The binder covers a patch on an Rrf2 family transcriptional regulator where a helix displays two methionines flanked by lysines, next to a short strand and a loop carrying an arginine.

Target sequence: MQLMVSTDIALRTLIYLGQKNATATIQEVATACNISKTHLMKVVMTLVGANLLVSERGRNGGVRLALEPRDLSIGTVVRLMENNLALVVCMKGDAPTDSCPLLPRCRLKGVFSQAQDAFLASLDQSSLADLLA

The starting design is a 63-residue minibinder with three helices: QSKEELFRMLLKAMLEIVDEVEEDEMDDFDRIFHLLQEDPEKNIKEFEKFLKKVAERLAREAQ

Computed backbone of the complex, before any changes:
């Protein structure tokens, strides 16, 4: 099981901004983290839209953390960036339910839904501050 | 309609098209993102102009 590249980029960006503890431009983050500007731009906009980053204006504008590192759970980041943590096809957000031959009595989805919840709950035990230490 | 509310609406629009932005258009896209966060009301026409350019390119590519 592997997280999406966008989730990895998000975590690297957040770690960089937490270490800097100041505003950085998108170009600065791209250079510091060795990430293409194309991939980074989508991630940064997603993080700003979710209020995990704030954009700042002006000549030295860019983005900074919107929260203290200790208040940002790793589970929050993973939930935001992973649009499909489904372990089976029927857990996917766009999966048609009427196409599954095991419905309505299928228990497979419930078992893997519980495993997904446990995974995210485990990540909720860690904050961005834990990654900066 | 506050500037923050307008910016968030425009940010959603930018997210909807970001996958269609080519590598050679990305510097313009980044510039527009910063213009919109600076003053979305003042700079919305720059975003609209960028969207028109992307739409025209996509129309040419679909032929």
């Amino acid at each position: 099981m592997q997280l999406m590249v966008s989730t990895d980029i998000a975590l690297r960006t957040l770690i960089y901004l937490g270490q800097k503890n100041a505003t950085a431009t998108i170009q600065e983050v791209a250079t510091a983290c060795n990430i293409s500007k194309t991939h980074l731009m989508k991630v940064v906009m997603t993080l700003v839209g979710a209020n995990l980053l704030v954009s700042e204006r002006g000549r030295n504008g860019g983005v900074r953390l919107a929260l203290e590192p200790r208040d940002l759970s790793i589970g929050t980041v993973v939930r935001l960036m992973e649009n499909n943590l489904a372990l089976v096809v029927c857990m996917k957000g766009d999966a048609p339910t009427d196409s599954c031959p095991l419905l309505p009595r299928c228990r497979l989805k419930g078992v893997f839904s519980q495993a997904q919840d446990a995974f995210l709950a485990s990540l909720d035990q860690s904050s961005l501050a834990d990654l900066l230490a | 309609q506050s500037k923050e509310e307008l910016f968030r609406m425009l940010l959603k629009a930018m997210l909807e098209i970001v996958d269609e932005v080519e590598e050679d258009e990305m510097d313009d896209f980044d510039r527009i993102f910063h213009l919109l966060q600076e003053d979305p009301e003042k700079n919305i026409k720059e975003f609209e102009k960028f969207l028109k350019k992307v739409a025209e390119r996509l129309a040419r590519e679909a032929q």

All structures and binding effects here come from evaluating computer models, and none has been measured.

## Trial 1: L15->F/D19->P

In the binder's first helix, L15 rests on target M45 and D19 forms a salt bridge with target K42. What do phenylalanine and proline do here?

Prediction: The variant scores far below the start, which remains the current lead. No reliable binding pose emerges. Proline may disrupt the helix as well as remove the charge, though its effect is not isolated.

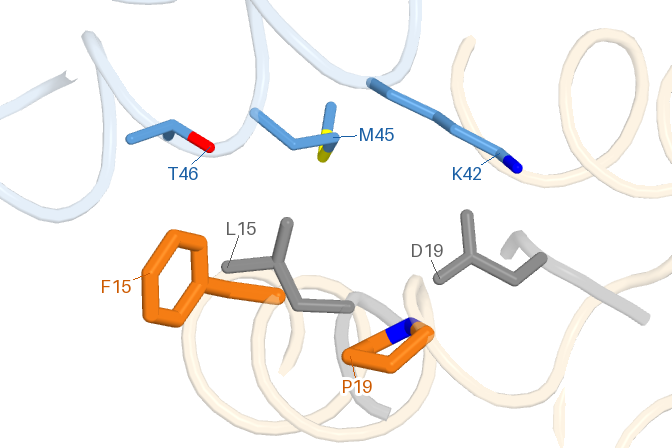
L15->F/D19->P, with old side chains gray, new ones orange, and target K42, M45 and T46 blue. Each close-up shows one of several predicted models, with close polar atoms joined by dashes; the text counts only contacts that most of the models share.

## Trial 2: D30->E/E56->A

Second-helix D30 touches target I26 and M41 and pairs with K37, while the binder's third-helix E56 has no steady contact. What if the first lengthens and the second becomes alanine?

Prediction: The modelled interaction gets stronger, and both mutations are kept. E30 retains those partners, and binder F33 and Q37 gain contacts with target S55. The longer acid may let the helix settle better, but A56 could also contribute.

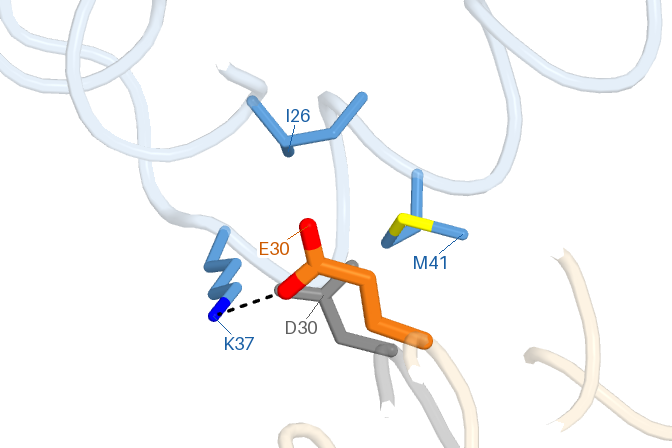
D30->E beside target I26, K37 and M41.

## Trial 3: I44->V/K49->R

Neither of these third-helix residues steadily touches the target. Do conservative swaps matter there?

Prediction: The score is essentially unchanged, and the current lead stays. The new side chains also lack steady contacts, which probably explains why.

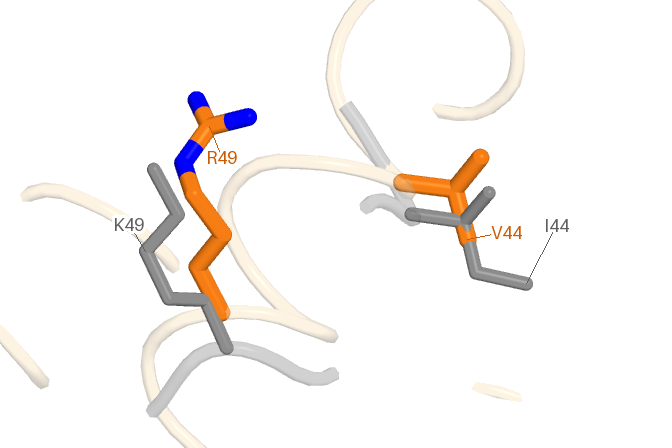
I44->V/K49->R, with no target residue close enough to draw.

## Trial 4: E30->L

Binder E30 lies against target I26 and M41 while pairing with K37. How does a nonpolar side chain compare?

Prediction: Predicted affinity is lower, so E30 stays. Leucine preserves both packing contacts but loses the salt bridge, suggesting that the charge matters.

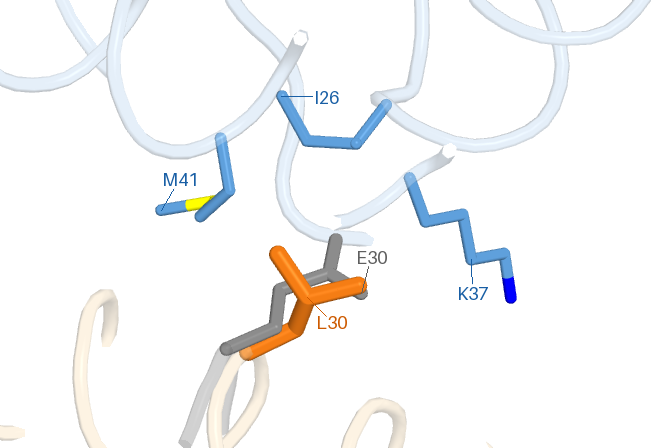
E30->L near target I26, K37 and M41.

## Trial 5: R8->Q/E22->S/E38->D

First-helix R8 hydrogen-bonds to target N51 and the G49 backbone. The binder's loop residue E22 has no steady partner, and its second-helix E38 grazes target R57. What follows from shortening all three?

Prediction: This design scores above the current lead and replaces it. Q8 keeps only the backbone bond, S22 remains free, and D38 forms a salt bridge with target R57. That pairing is a plausible contributor, although the three effects are not separated.

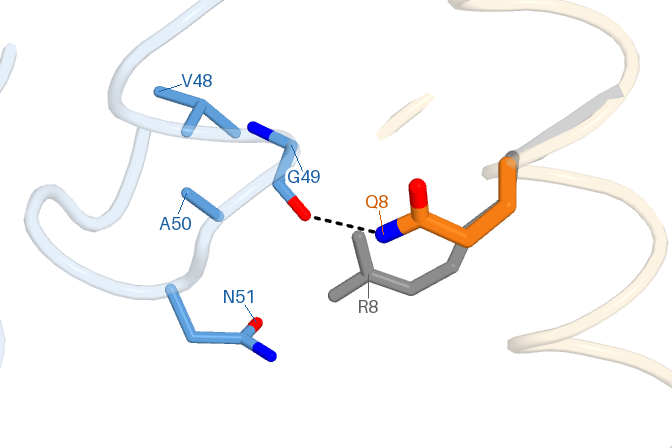
R8->Q beside target V48, G49 and N51.

## Trial 6: L15->M/F29->M/L35->N

Binder L15 touches target K42 and M45. On the second helix, F29 covers target M41 and M45, and L35 brushes target R57. How do two methionines and an asparagine fare?

Prediction: The modelled interaction weakens, and the mutations are dropped. M15 and M29 each touch only target M45, while N35 still brushes R57. The flexible methionines may fill this surface less snugly.

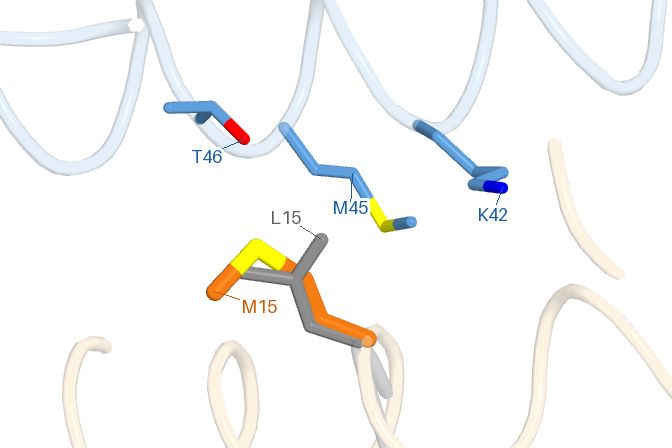
L15->M near target K42, M45 and T46.

## Trial 7: L15->D/V18->S

First-helix L15 and V18 both lean on target K42 and M45. What happens when they turn polar?

Prediction: Predicted affinity is much lower, and the current lead holds. D15 hardly reaches either partner, S18 touches only K42, and binder F7, Q8 and H34 lose contacts too. Stripping nonpolar cover from target M45 is a likely cause.

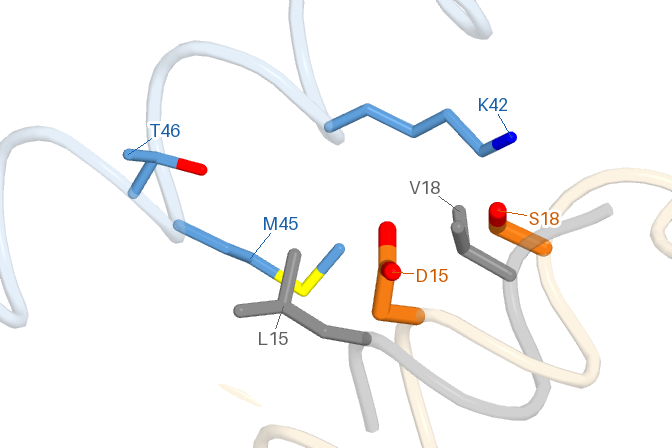
L15->D/V18->S facing target K42, M45 and T46.

## Trial 8: L11->G/D38->S

First-helix L11 sits on target M45, and binder D38 pairs with target R57. What does trimming both do?

Prediction: The variant scores far below the current lead and is set aside. G11 has no steady contact, S38 only skims R57, and binder M14 and F33 each lose a contact. Lost packing, lost charge and glycine's tendency to loosen helices could all contribute.

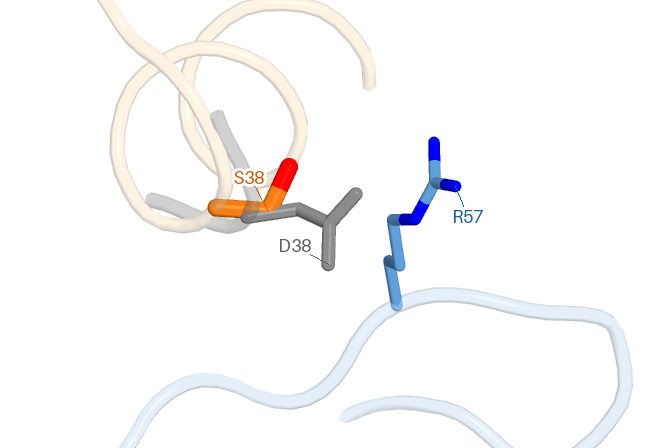
D38->S beside target R57.

## Trial 9: M26->D/D27->I

Early in the second helix, M26 nestles against target K37, T38 and M41, and binder D27 pairs with that lysine. Can the nonpolar and acidic positions trade roles?

Prediction: The modelled interaction gets far weaker, so neither mutation is kept. With no dependable pose, new contacts cannot be read. The swap plausibly puts charge where packing is needed, and the reverse.

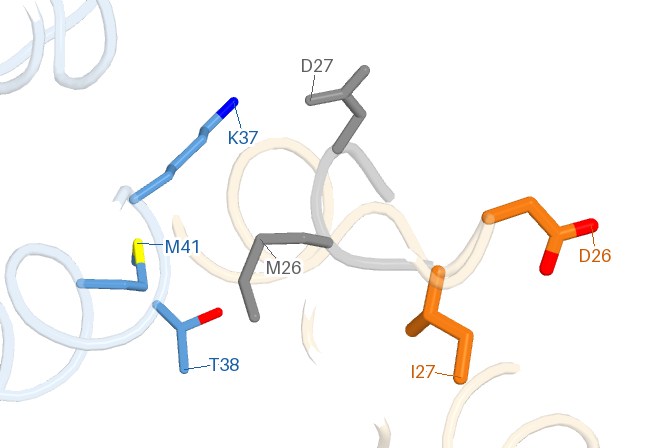
M26->D/D27->I laid onto the earlier pose, near target K37, T38 and M41.

## Trial 10: E4->M/V18->E/F33->T

First-helix E4 grazes target N51, and V18 touches target K42 and M45. Second-helix F33 spans target M41, V44, M45, V48 and S55. How does the interface respond to replacing all three?

Prediction: Predicted affinity falls sharply, leaving the current lead in place. The pose is again uncertain. Losing the broad aromatic contact or placing an acid beside target M45 could each be responsible.

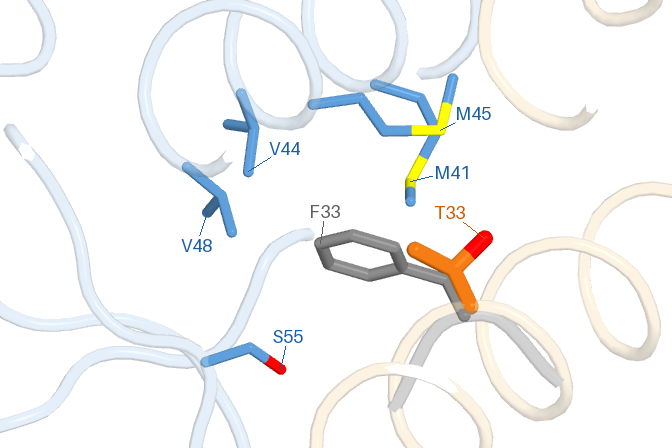
F33->T laid onto the earlier pose, among target M41, V44, M45, V48 and S55.

## Trial 11: D27->E/E30->D/D38->G

Binder D27 and E30 both pair with target K37, E30 also touches target I26 and M41, and D38 pairs with target R57. What if two acids change length and the third disappears?

Prediction: This combination scores far lower and is discarded. The binder shifts: E27 merely brushes target T38, D30 keeps K37 and M41 but loses I26, and G38 makes a backbone hydrogen bond to R57. Losing two salt bridges may unseat it.

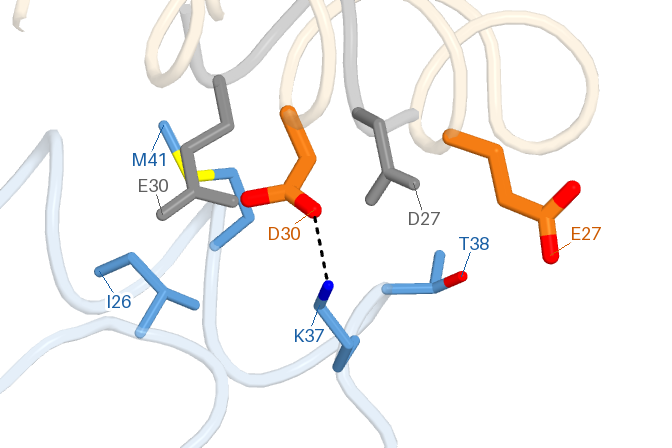
D27->E/E30->D near target I26, K37, T38 and M41.

## Trial 12: Q8->R/A56->E

Binder Q8 hydrogen-bonds to the backbone of target G49, while A56 has no steady contact. What does restoring the starting residues do?

Prediction: The modelled interaction gets weaker, so Q8 and A56 stay. R8 keeps the backbone bond and regains one to target N51, and binder E56 remains without a partner. The contacts do not explain the decline.

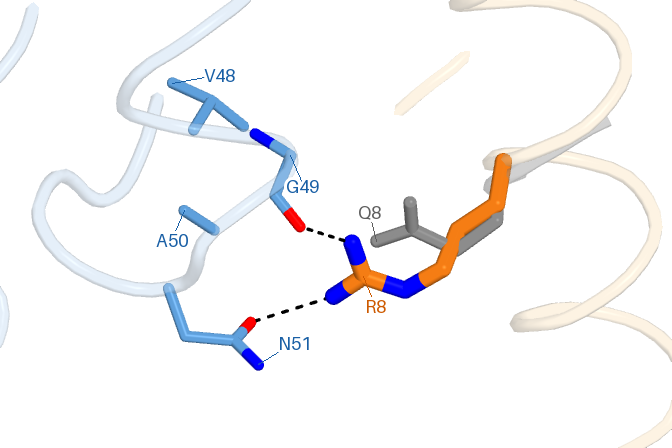
Q8->R beside target V48, G49 and N51.

## Trial 13: E30->S

Binder E30 reaches target I26, K37 and M41. Can a small polar residue do the same job?

Prediction: Serine scores below glutamate and is not adopted. It loses the salt bridge and scarcely meets I26 or M41, so this position seems to benefit from charge, and perhaps reach.

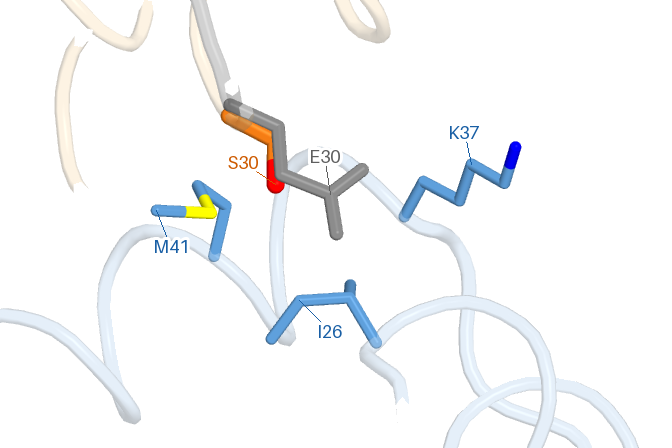
E30->S near target I26, K37 and M41.

## Trial 14: V18->Y

Binder V18 sits against target K42 and M45. What does a large aromatic ring do here?

Prediction: Predicted affinity is far lower, and valine stays. Tyrosine adds contact with target M41 and a hydrogen bond to the T38 backbone, but binder Q8, M14 and L15 each lose a contact. Its bulk probably pries the first helix out of place.

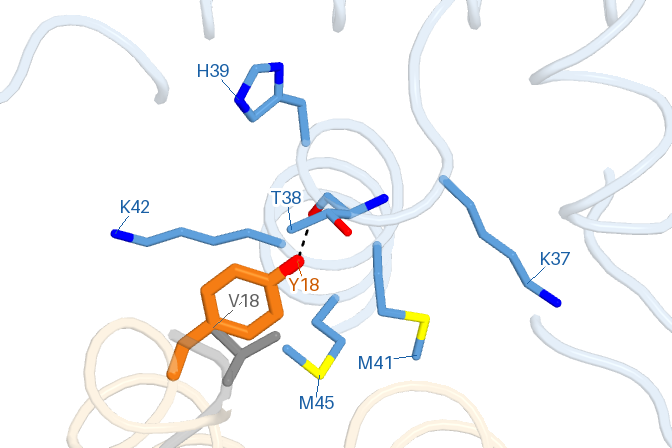
V18->Y among target T38, M41, K42 and M45.

## Trial 15: Q37->A

Second-helix Q37 rests against target S55. What happens when it is cut back to alanine?

Prediction: The modelled interaction strengthens, making this the current lead. A37 has only a glancing contact with S55, so added contact there is not the reason. Alanine may favor the helix or avoid the cost of confining a flexible polar side chain.

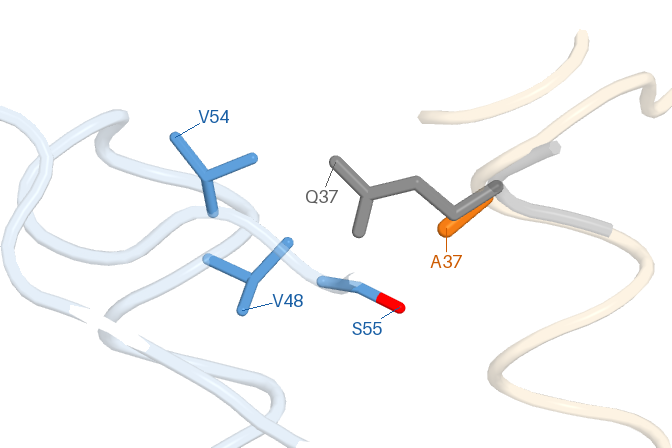
Q37->A beside target V48, V54 and S55.

## Trial 16: L15->A/M26->S/F33->Y

Binder L15 touches target K42 and M45, M26 touches target K37 and T38, and F33 covers the patch around both target methionines. What comes of shrinking two and adding a hydroxyl to the third?

Prediction: The variant scores far below the current lead and is dropped. In a shifted pose, A15 keeps only M45 and S26 makes little contact. Y33 hydrogen-bonds to target S55 but leaves V44 and V48, and binder D19 loses its salt bridge. Reduced nonpolar packing likely lets the binder slide.

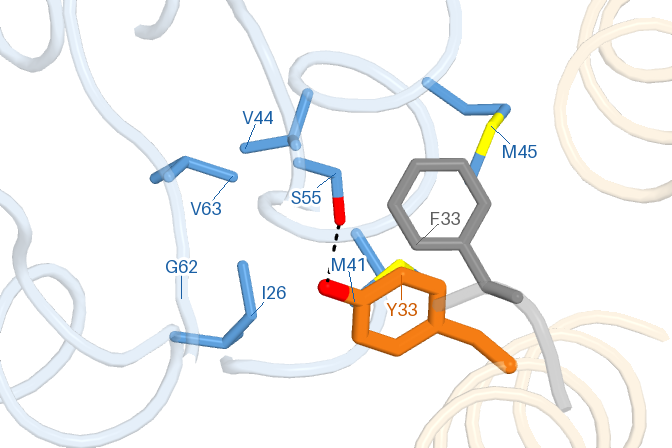
F33->Y among target M41, V44, M45 and S55.

## What this target wants

The best design carries R8->Q/E22->S/D30->E/Q37->A/E38->D/E56->A, and its predicted affinity is far higher than the start's: QSKEELFQMLLKAMLEIVDEVSEDEMDDFERIFHLLADDPEKNIKEFEKFLKKVAARLAREAQ

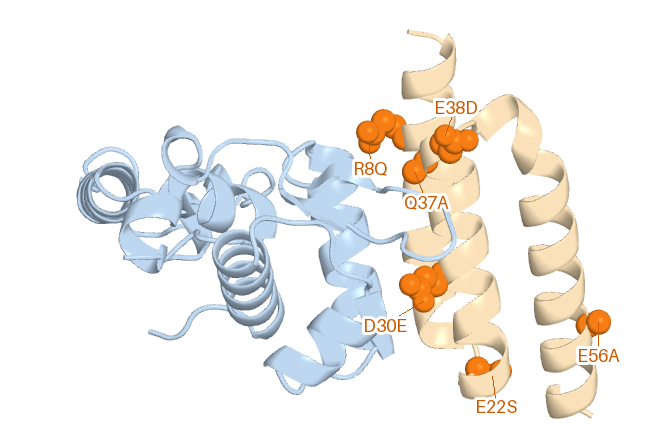
The final complex, with the target pale blue, the binder pale orange, and side chains that differ from the start as orange spheres.

The predictions favor a close nonpolar fit around target M41 and M45, supplied by binder L11, M14, L15, V18, F29 and F33, with F7 and M26 at the edges. Position 18 appears to need a compact nonpolar side chain. Evidence for the other tested core positions comes from combined mutations.

Around that core, they favor acids facing the target's positive residues: binder D19 for K42, D27 and E30 for K37, and D38 for R57. Glutamate at binder position 30 offers both packing and charge, alanine is preferred to glutamine at 37, and Q8 holds the backbone of target G49.

The models argue against shrinking the core residues or making them polar, removing the surrounding salt bridges, and probably placing proline or glycine in the contact helices. An extra hydrogen bond is no guarantee of higher predicted affinity, especially when neighboring contacts are lost to make it.